# Mutating a minibinder against an unannotated freshwater protein

The target is an unannotated protein from a freshwater metagenome, possibly just one domain of it.

Target sequence: MTGGNDVRVSGLLLVAQPDGSAVLVGSMVNGADTPEDLLAVAAGEVVGVLSATTLPMAQNKPLYFAGDSANAKVIFPTITAKPGERIKVKLFFSHAGELDLDAIVREQDGIYAGVTA

Starting binder sequence: SRRRKIDIFVEKIGDEVTITVRVDGKVVRIREKYSELKELVREDKDVEIARIDDDAYLKLILLDDGRLFLIFMSSNFSQLFDLENVRRRVRYN

The predicted pose of the binder on its target:
């Protein structure tokens, strides 16, 4: 396996929605010289709905999940964590494998007011 | 979003995987060898293996490290199962 060591994730968090869903915020980039794919994202045991079947990650072409530069979307139908709590997020990459991290859940207000499903 | 009555049972005994999904009365059951499930998804890494209705379906993902996961997807409920060592029932209503 090659390329697995060069996936970087920045600013990853969840924004809770009024209907009980959540939207992924943040970015990730593949620094490896071979293509990568994000296959799935889970928050706890809930699997997010990706804006495409899989999300391709060409070398040094970031995925941006929210904001003016967003080019991808991940929506979790339900989330058990409340704003202010942390939830384990698992990222499933075809080559790099599973990357686990803790993400904070934020309210849909302030700078996150425009983050909608 | 539509609320659904969902009952999922996933069990691996030896190499035999049993997946039973009930969604609002519709039932899908899959019984297959773990090794065969890996072969189904080996080339594509992400394969839909069954569809319960226009909203709910099952898919597999396979990582290069050899780990196989089952995902149940629907518009208002989803669930991930690591198929390596699994015996789980999940209900959503």
């Amino acid at each position: 396996m090659t390329g697995g060591n060069d996936v970087r994730v920045s600013g990853l968090l969840l924004v809770a929605q009024p209907d009980g869903s959540a939207v992924l915020v943040g970015s990730m980039v593949n620094g490896a010289d071979t293509p990568e794919d994000l296959l799935a994202v889970a928050a706890g045991e809930v699997v997010g709905v990706l804006s495409a079947t899989t999300l391709p990650m060409a070398q040094n072409k970031p995925l941006y999940f929210a904001g003016d530069s967003a080019n991808a979307k991940v929506i979790f139908p339900t989330i058990t964590a409340k704003p202010g709590e942390r939830i384990k997020v698992k990222l499933f990459f075809s080559h790099a494998g599973e990357l686990d991290l803790d993400a904070i859940v934020r309210e849909q207000d302030g700078i996150y007011a425009g983050v909608t499903a | 979003s539509r609320r659904r009555k969902i009952d999922i049972f996933v069990e691996k005994i030896g190499d035999e995987v049993t997946i039973t999904v009930r969604v609002d009365g519709k039932v899908v059951r899959i019984r297959e060898k773990y090794s065969e499930l890996k072969e189904l998804v080996r080339e594509d890494k992400d394969v839909e293996i069954a569809r319960i209705d226009d909203d709910a379906y099952l898919k597999l993902i396979l990582l290069d490290d050899g780990r196989l996961f089952l995902i149940f997807m629907s518009s208002n409920f989803s669930q991930l199962f690591d198929l390596e060592n699994v015996r789980r029932r999940v209900r959503y209503n």

Nothing here is measured at the bench: all structures and all changes in binding are a model's predictions.

## Step 1: Positions 77 and 78

Mutating the binder's Phe77 to Trp and Ser78 to Asp is predicted to diminish binding sharply. In the starting design, our first reference, Ser78 rests against target Val47 and hydrogen-bonds to its backbone, while Phe77 only grazes target Pro77. The variant has no reliable placement on the target. A charge beside valine may be costly, though the larger ring could also contribute.

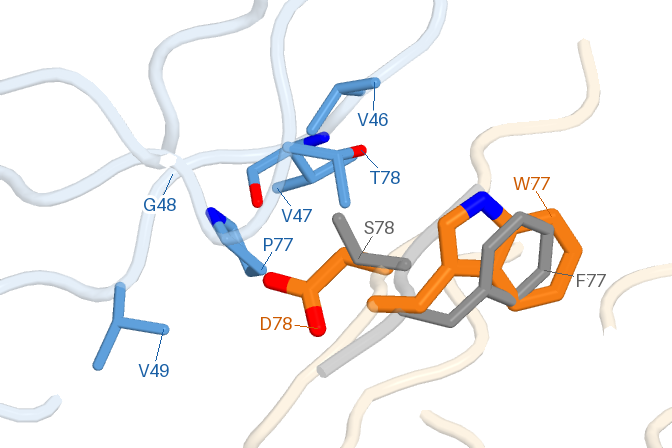
Phe77 to Trp and Ser78 to Asp, overlaid on the earlier pose near target Val47 and Pro77, with old side chains gray, new ones orange and target residues blue. Only one of the repeated predictions is pictured each time, with dashes for its possible hydrogen bonds; the text goes by what most predictions agree on, which may be fewer bonds.

## Step 2: Positions 71 and 78

Changing the binder's Ile71 to Phe and Ser78 to Leu brings a large predicted loss. Both original strand residues touch target Val47, and the model cannot settle on an arrangement without them. The replacements are hydrophobic, like valine, but their bulk may crowd it, and leucine has no hydroxyl for hydrogen bonding.

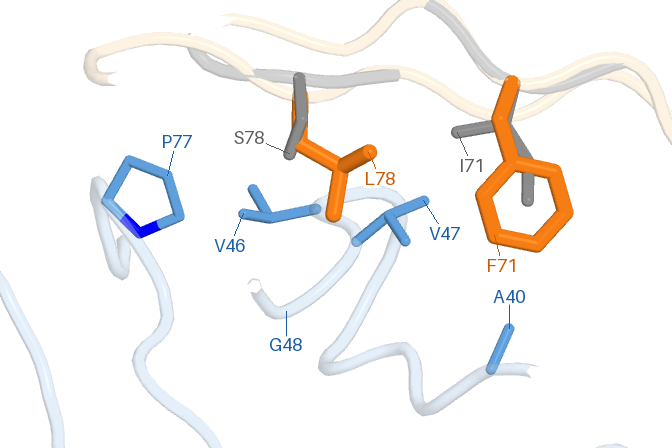
Ile71 to Phe and Ser78 to Leu, overlaid on the earlier pose near target Val46, Val47 and Gly48.

## Step 3: Positions 63 and 80

With binder Leu63 changed to Lys and Leu80 to Trp, the predicted effect is strongly negative. In the reference, both leucines lie against target Phe92, with Leu63 also reaching target Gly97 and Leu80 target Val47. No dependable complex emerges. Lysine brings charge to a greasy patch and tryptophan needs much more room, so either could disturb the fit.

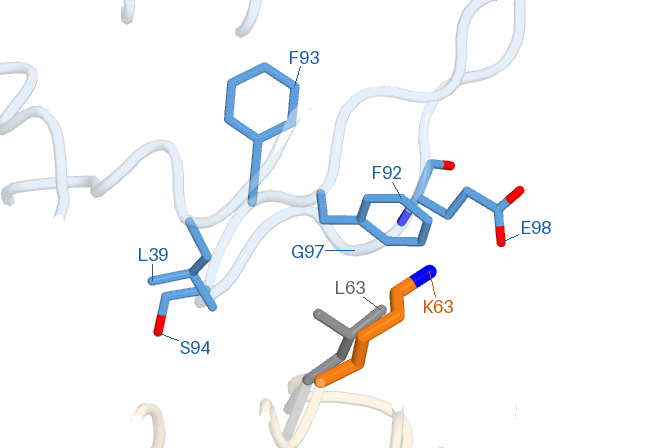
Leu63 to Lys, overlaid on the earlier pose near target Phe92, Gly97 and Glu98.

## Step 4: Positions 61 and 67

The binder mutations Ile61 to Val and Arg67 to Lys are predicted to diminish binding greatly. Lys67 preserves the salt bridge to target Glu98. Val61, one carbon smaller than isoleucine, still touches target Leu39 but no longer reaches Phe92. That gap is the likelier cause, although the mutations are not tested separately. Even conservative substitutions can be expensive.

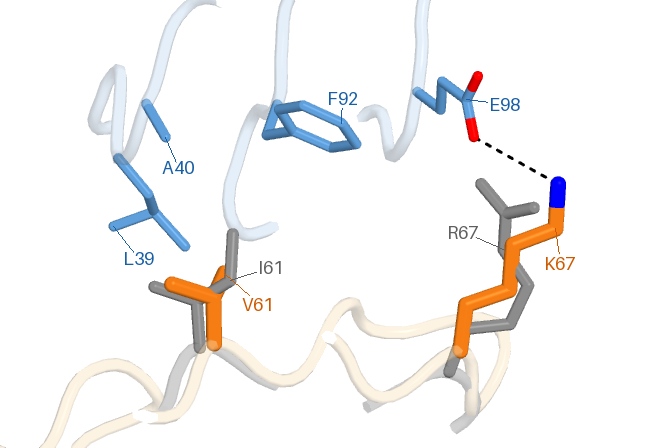
Ile61 to Val and Arg67 to Lys, with target Leu39, Phe92 and Glu98.

## Step 5: Positions 69 and 77

A large predicted loss follows from mutating binder Phe69 to Leu and Phe77 to Tyr. The reference sets the ring of Phe69 against target Phe92, whereas the variant's position is uncertain. Leucine may be a poor substitute for that broad aromatic surface. Phe77 has little contact with the target, but its replacement cannot be cleared of blame.

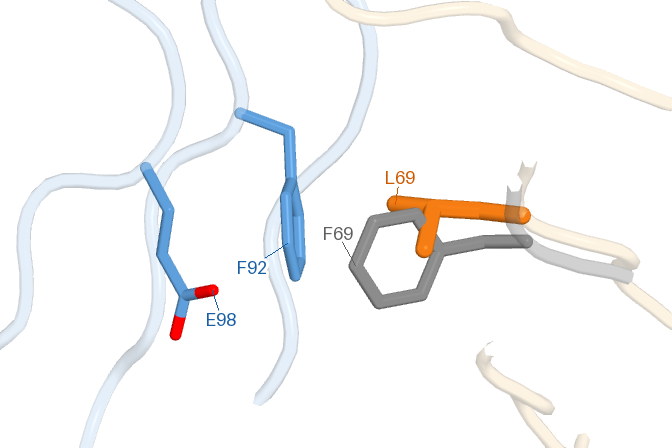
Phe69 to Leu, with target Phe92 and Glu98.

## Step 6: Positions 63 and 69

Replacing the binder's Leu63 with Tyr and Phe69 with Gln has a strongly negative predicted effect. Two nonpolar neighbors of target Phe92 acquire polar groups at once, and the model finds no convincing way to dock the result. A new ring at 63 apparently does not make up for the one removed at 69.

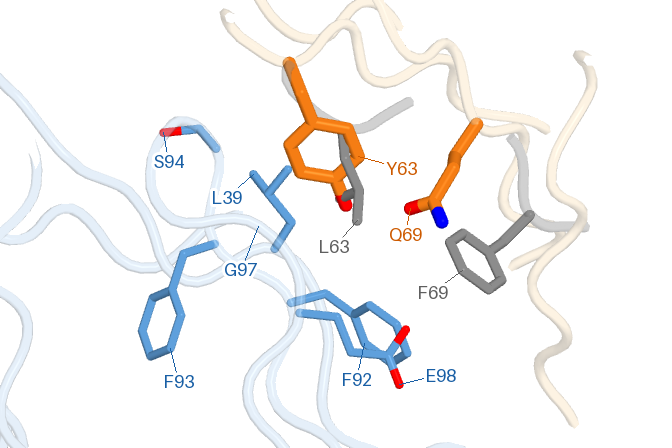
Leu63 to Tyr and Phe69 to Gln, with target Phe92, Gly97 and Glu98.

## Step 7: Positions 63 and 74

Binder Leu63 to Phe, together with Ser74 to Asn, is predicted to diminish binding severely. Again the complex is poorly defined. Ser74 only skims target Pro77, so suspicion falls on Leu63. Since phenylalanine is also hydrophobic, the space by target Phe92 and Gly97 may select for shape as well as greasiness.

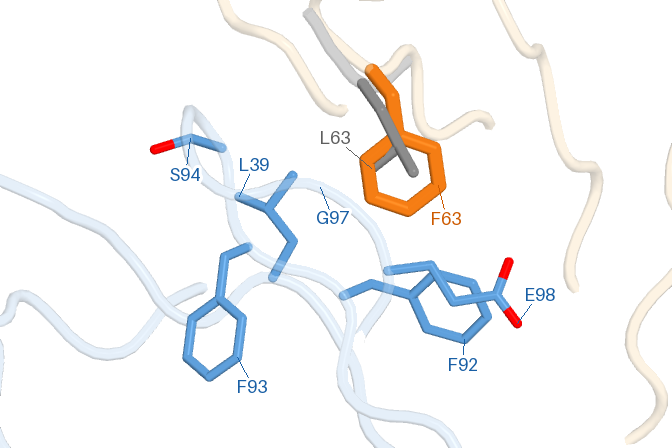
Leu63 to Phe, with target Phe92, Gly97 and Glu98.

## Step 8: Positions 73 and 79

Mutating binder Met73 to Gln and Gln79 to Arg is predicted to boost binding. Met73 lies against target Val47 and Val49, whereas Gln73 hydrogen-bonds to the backbone of Val47. Arg79 trades glutamine's hydrogen bond to target Glu45 for packing against it, bringing positive charge near the acid.

Either mutation may help. An exposed target strand offers polar backbone groups even where its side chains are hydrophobic, which could favor the amide at 73. This variant becomes the reference.

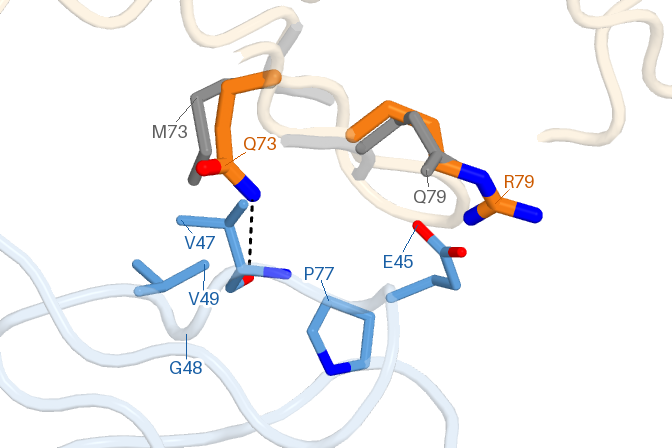
Met73 to Gln and Gln79 to Arg, with target Glu45, Val47 and Val49.

## Step 9: Positions 45 and 64

For binder Lys45 to Glu and Asp64 to Glu, the predicted effect is strongly negative. The loop residue at 45 still touches target Leu39 and now meets Ser94, but its negative charge sits near target Asp37, where repulsion is plausible. Glu64 keeps contact with target His95 while losing aspartate's hydrogen bonds to His95 and the Ser94 backbone. Binder Asp46 also parts from target Thr54.

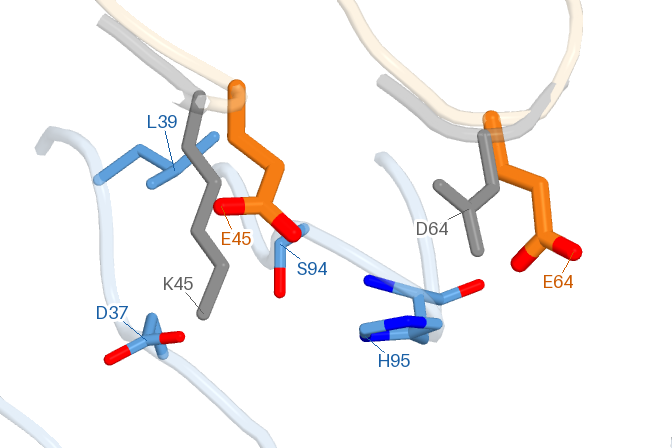
Lys45 to Glu and Asp64 to Glu, with target Asp37, Leu39, Ser94 and His95.

## Step 10: Positions 73 and 76

The binder's Gln73 to Ile and Asn76 to Phe produce a large predicted loss. The binder shifts to a different pose, in which Ile73 only brushes target Glu45 and Val47, without glutamine's hydrogen bond. In the loop, Asn76 lightly touches target Pro77 and Thr78, while Phe76 finds no lasting partner. The added hydrophobic surface seems to go unused.

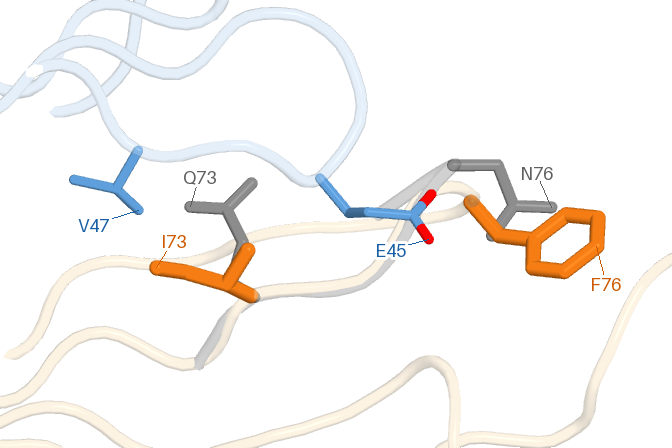
Gln73 to Ile and Asn76 to Phe near target Glu45 and Val47, with the old binder overlaid on the new pose.

## Step 11: Positions 64 and 73

Putting Leu in place of both binder Asp64 and Gln73 is predicted to diminish binding drastically. No trustworthy pose remains. Leucine's side chain can reproduce neither the hydrogen bond from 64 to target His95 nor the one from 73 to the target Val47 backbone, and it apparently offers no useful fit in exchange.

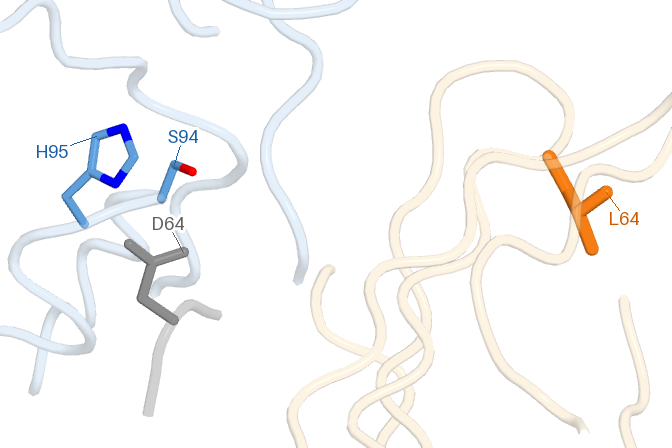
Asp64 to Leu, overlaid on the earlier pose near target Ser94 and His95.

## Step 12: Positions 62 and 80

A steep predicted loss accompanies binder Leu62 to Met and Leu80 to Asp. The model cannot place this variant with any certainty. Leu62 hardly meets target Leu39, whereas Leu80 covers target Val47 and Phe92. Exchanging that nonpolar cover for a short, charged side chain is the more probable problem.

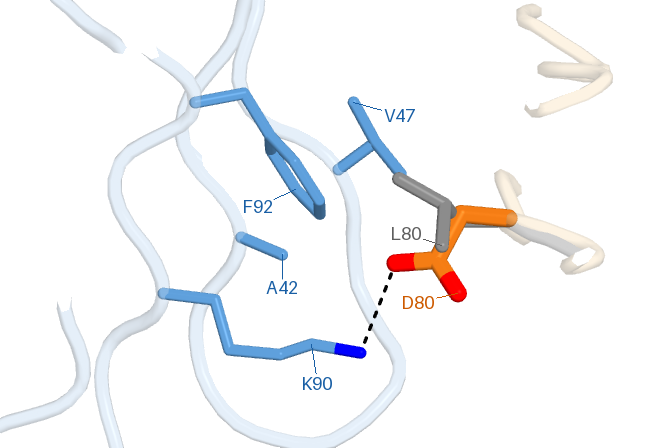
Leu80 to Asp, with target Val47, Lys90 and Phe92.

## Step 13: Positions 64 and 65

Changing binder Asp64 to Pro and Asp65 to Lys gives a predicted gain. Pro64 gives up aspartate's hydrogen bonds but nestles against target Ser94, His95 and now Gly97, and binder Leu63 extends its contacts to target Glu98. Position 65, in a loop, has no stable target contact before or after.

Proline's compact, rigid ring may suit this target loop better than the flexible Glu or Leu tried earlier, so the hydrogen bonds look dispensable. Removing two negative charges and adding a positive one could also help near target Glu98. Both mutations join the reference.

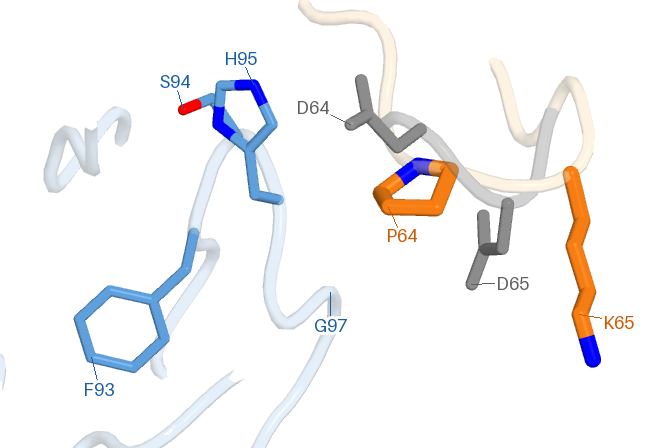
Asp64 to Pro and Asp65 to Lys, with target Ser94, His95 and Gly97.

## Step 14: Positions 63 and 79

The predicted effect of binder Leu63 to Ala and Arg79 to Lys is strongly negative. The variant lacks a well-defined bound position. Alanine is probably too short to span target Phe92, Gly97 and Glu98 as leucine does. Lysine retains a positive charge for target Glu45, though it may not reproduce arginine's packing there.

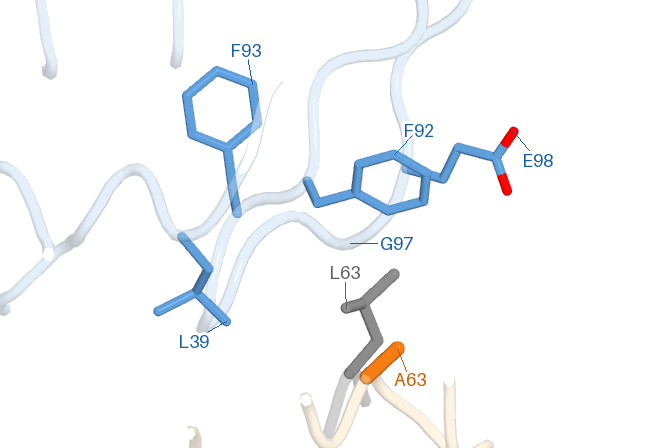
Leu63 to Ala, overlaid on the earlier pose near target Phe92, Gly97 and Glu98.

## Step 15: Positions 77 and 78

Mutating binder Phe77 to Leu and Ser78 to Val is predicted to diminish binding heavily. As with Asp and Leu at 78, docking becomes unreliable. All three replacements are larger than serine and lack its hydroxyl, suggesting that a small hydrogen-bonding residue fits best at the target Val47 backbone. Each comes with a second mutation, however, and Phe77 might matter despite its faint contact.

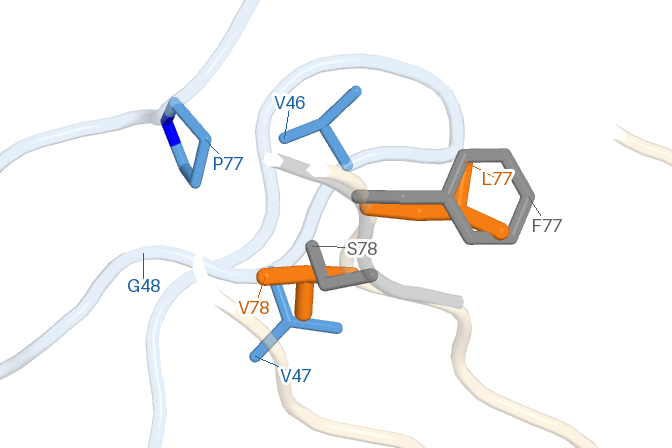
Phe77 to Leu and Ser78 to Val, overlaid on the earlier pose near target Val47 and Pro77.

## Step 16: Positions 46 and 59

With binder Asp46 changed to Ala and Lys59 to Arg, the predicted effect is positive. Lys59 scarcely reaches target Leu39 and Thr53, but Arg59 hydrogen-bonds to the backbone of both. Ala46 only grazes target Leu39 and Thr54, where aspartate sits against Thr54. Elsewhere, binder Lys45 gains contact with target Ser94 and Arg79 forms a salt bridge with target Glu45, while Leu80 leaves target Val47.

Arginine's branched tip can donate hydrogen bonds in several directions, a plausible source of the gain, although the smaller alanine may help by making room. This variant is the new reference.

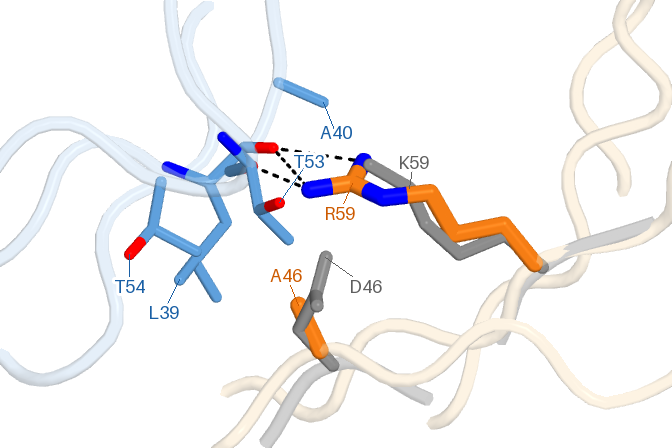
Asp46 to Ala and Lys59 to Arg, with target Leu39, Thr53 and Thr54.

## Step 17: Positions 73 and 80

Binder Gln73 to Phe and Leu80 to Asp yield a predicted loss. Phe73 leans on target Val47 but forfeits glutamine's backbone hydrogen bond and its contact with target Val49. Asp80 leaves target Phe92, touching Val47 and forming a salt bridge with target Lys90. Binder Arg59 adds packing against target Thr53.

These new contacts apparently do not repay those lost. The drop is milder than with Asp80 in step 12, but the reference and the partner mutation both differ.

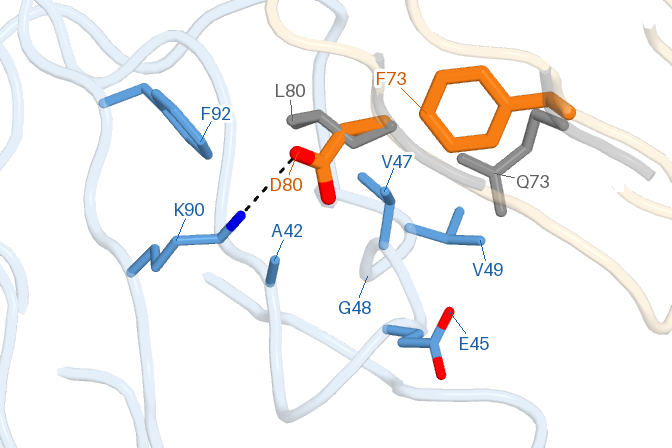
Gln73 to Phe and Leu80 to Asp, with target Val47, Val49, Lys90 and Phe92.

## Step 18: Positions 79 and 80

Swapping binder Arg79 for Met and Leu80 for Gln is predicted to diminish binding greatly. Met79 still lies against target Glu45 but cannot form a salt bridge. Gln80 touches target Val47 instead of Phe92. A charge pair and a hydrophobic contact disappear together, and either could account for the decline.

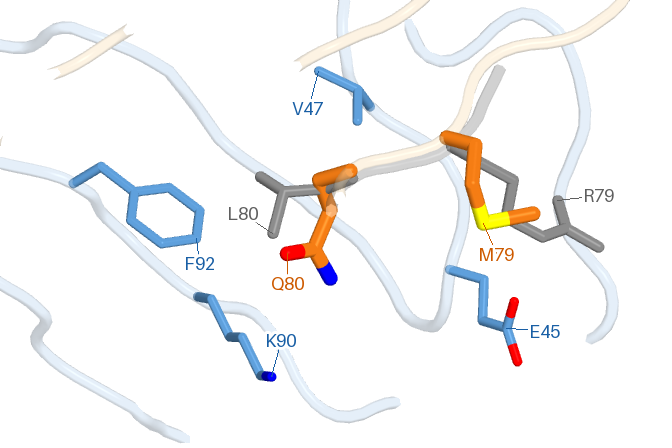
Arg79 to Met and Leu80 to Gln, with target Glu45, Val47 and Phe92.

## The resulting design

The best design is the reference from step 16, carrying Asp46 to Ala, Lys59 to Arg, Asp64 to Pro, Asp65 to Lys, Met73 to Gln and Gln79 to Arg. It shows a large predicted gain over the start, with a confidently modelled interface.

Final binder sequence: SRRRKIDIFVEKIGDEVTITVRVDGKVVRIREKYSELKELVREDKAVEIARIDDDAYLRLILLPKGRLFLIFQSSNFSRLFDLENVRRRVRYN

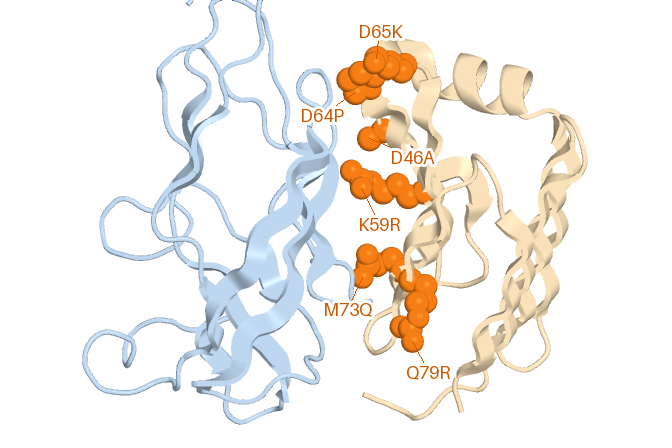
The whole final complex, with the target pale blue, the binder pale orange and side chains that differ from the start as orange spheres.

## What this target wants

Because the mutations come in pairs, preferences at single positions are inferences. The predictions favor a closely fitted hydrophobic cluster around target Phe92, supplied by binder Ile61, Leu63, Phe69 and Leu80. Every variant that alters one of these fares worse.

At target Val47, they favor nonpolar packing from binder Ile71, with small Ser78 and polar Gln73 hydrogen-bonding to the target backbone. Binder Arg59 similarly engages the backbone of target Leu39 and Thr53, while compact Pro64 fits the target loop at Ser94, His95 and Gly97.

Positive side chains are favored around the rim: binder Arg67 pairs with target Glu98, Arg79 and Arg88 pair with target Glu45, and Lys45 lies against target Leu39 and Ser94.

The predictions argue against resizing or adding polarity to the cluster around target Phe92, enlarging binder Ser78, putting hydrophobic residues at 73, removing the charge at 79, or placing an acid near target Asp37.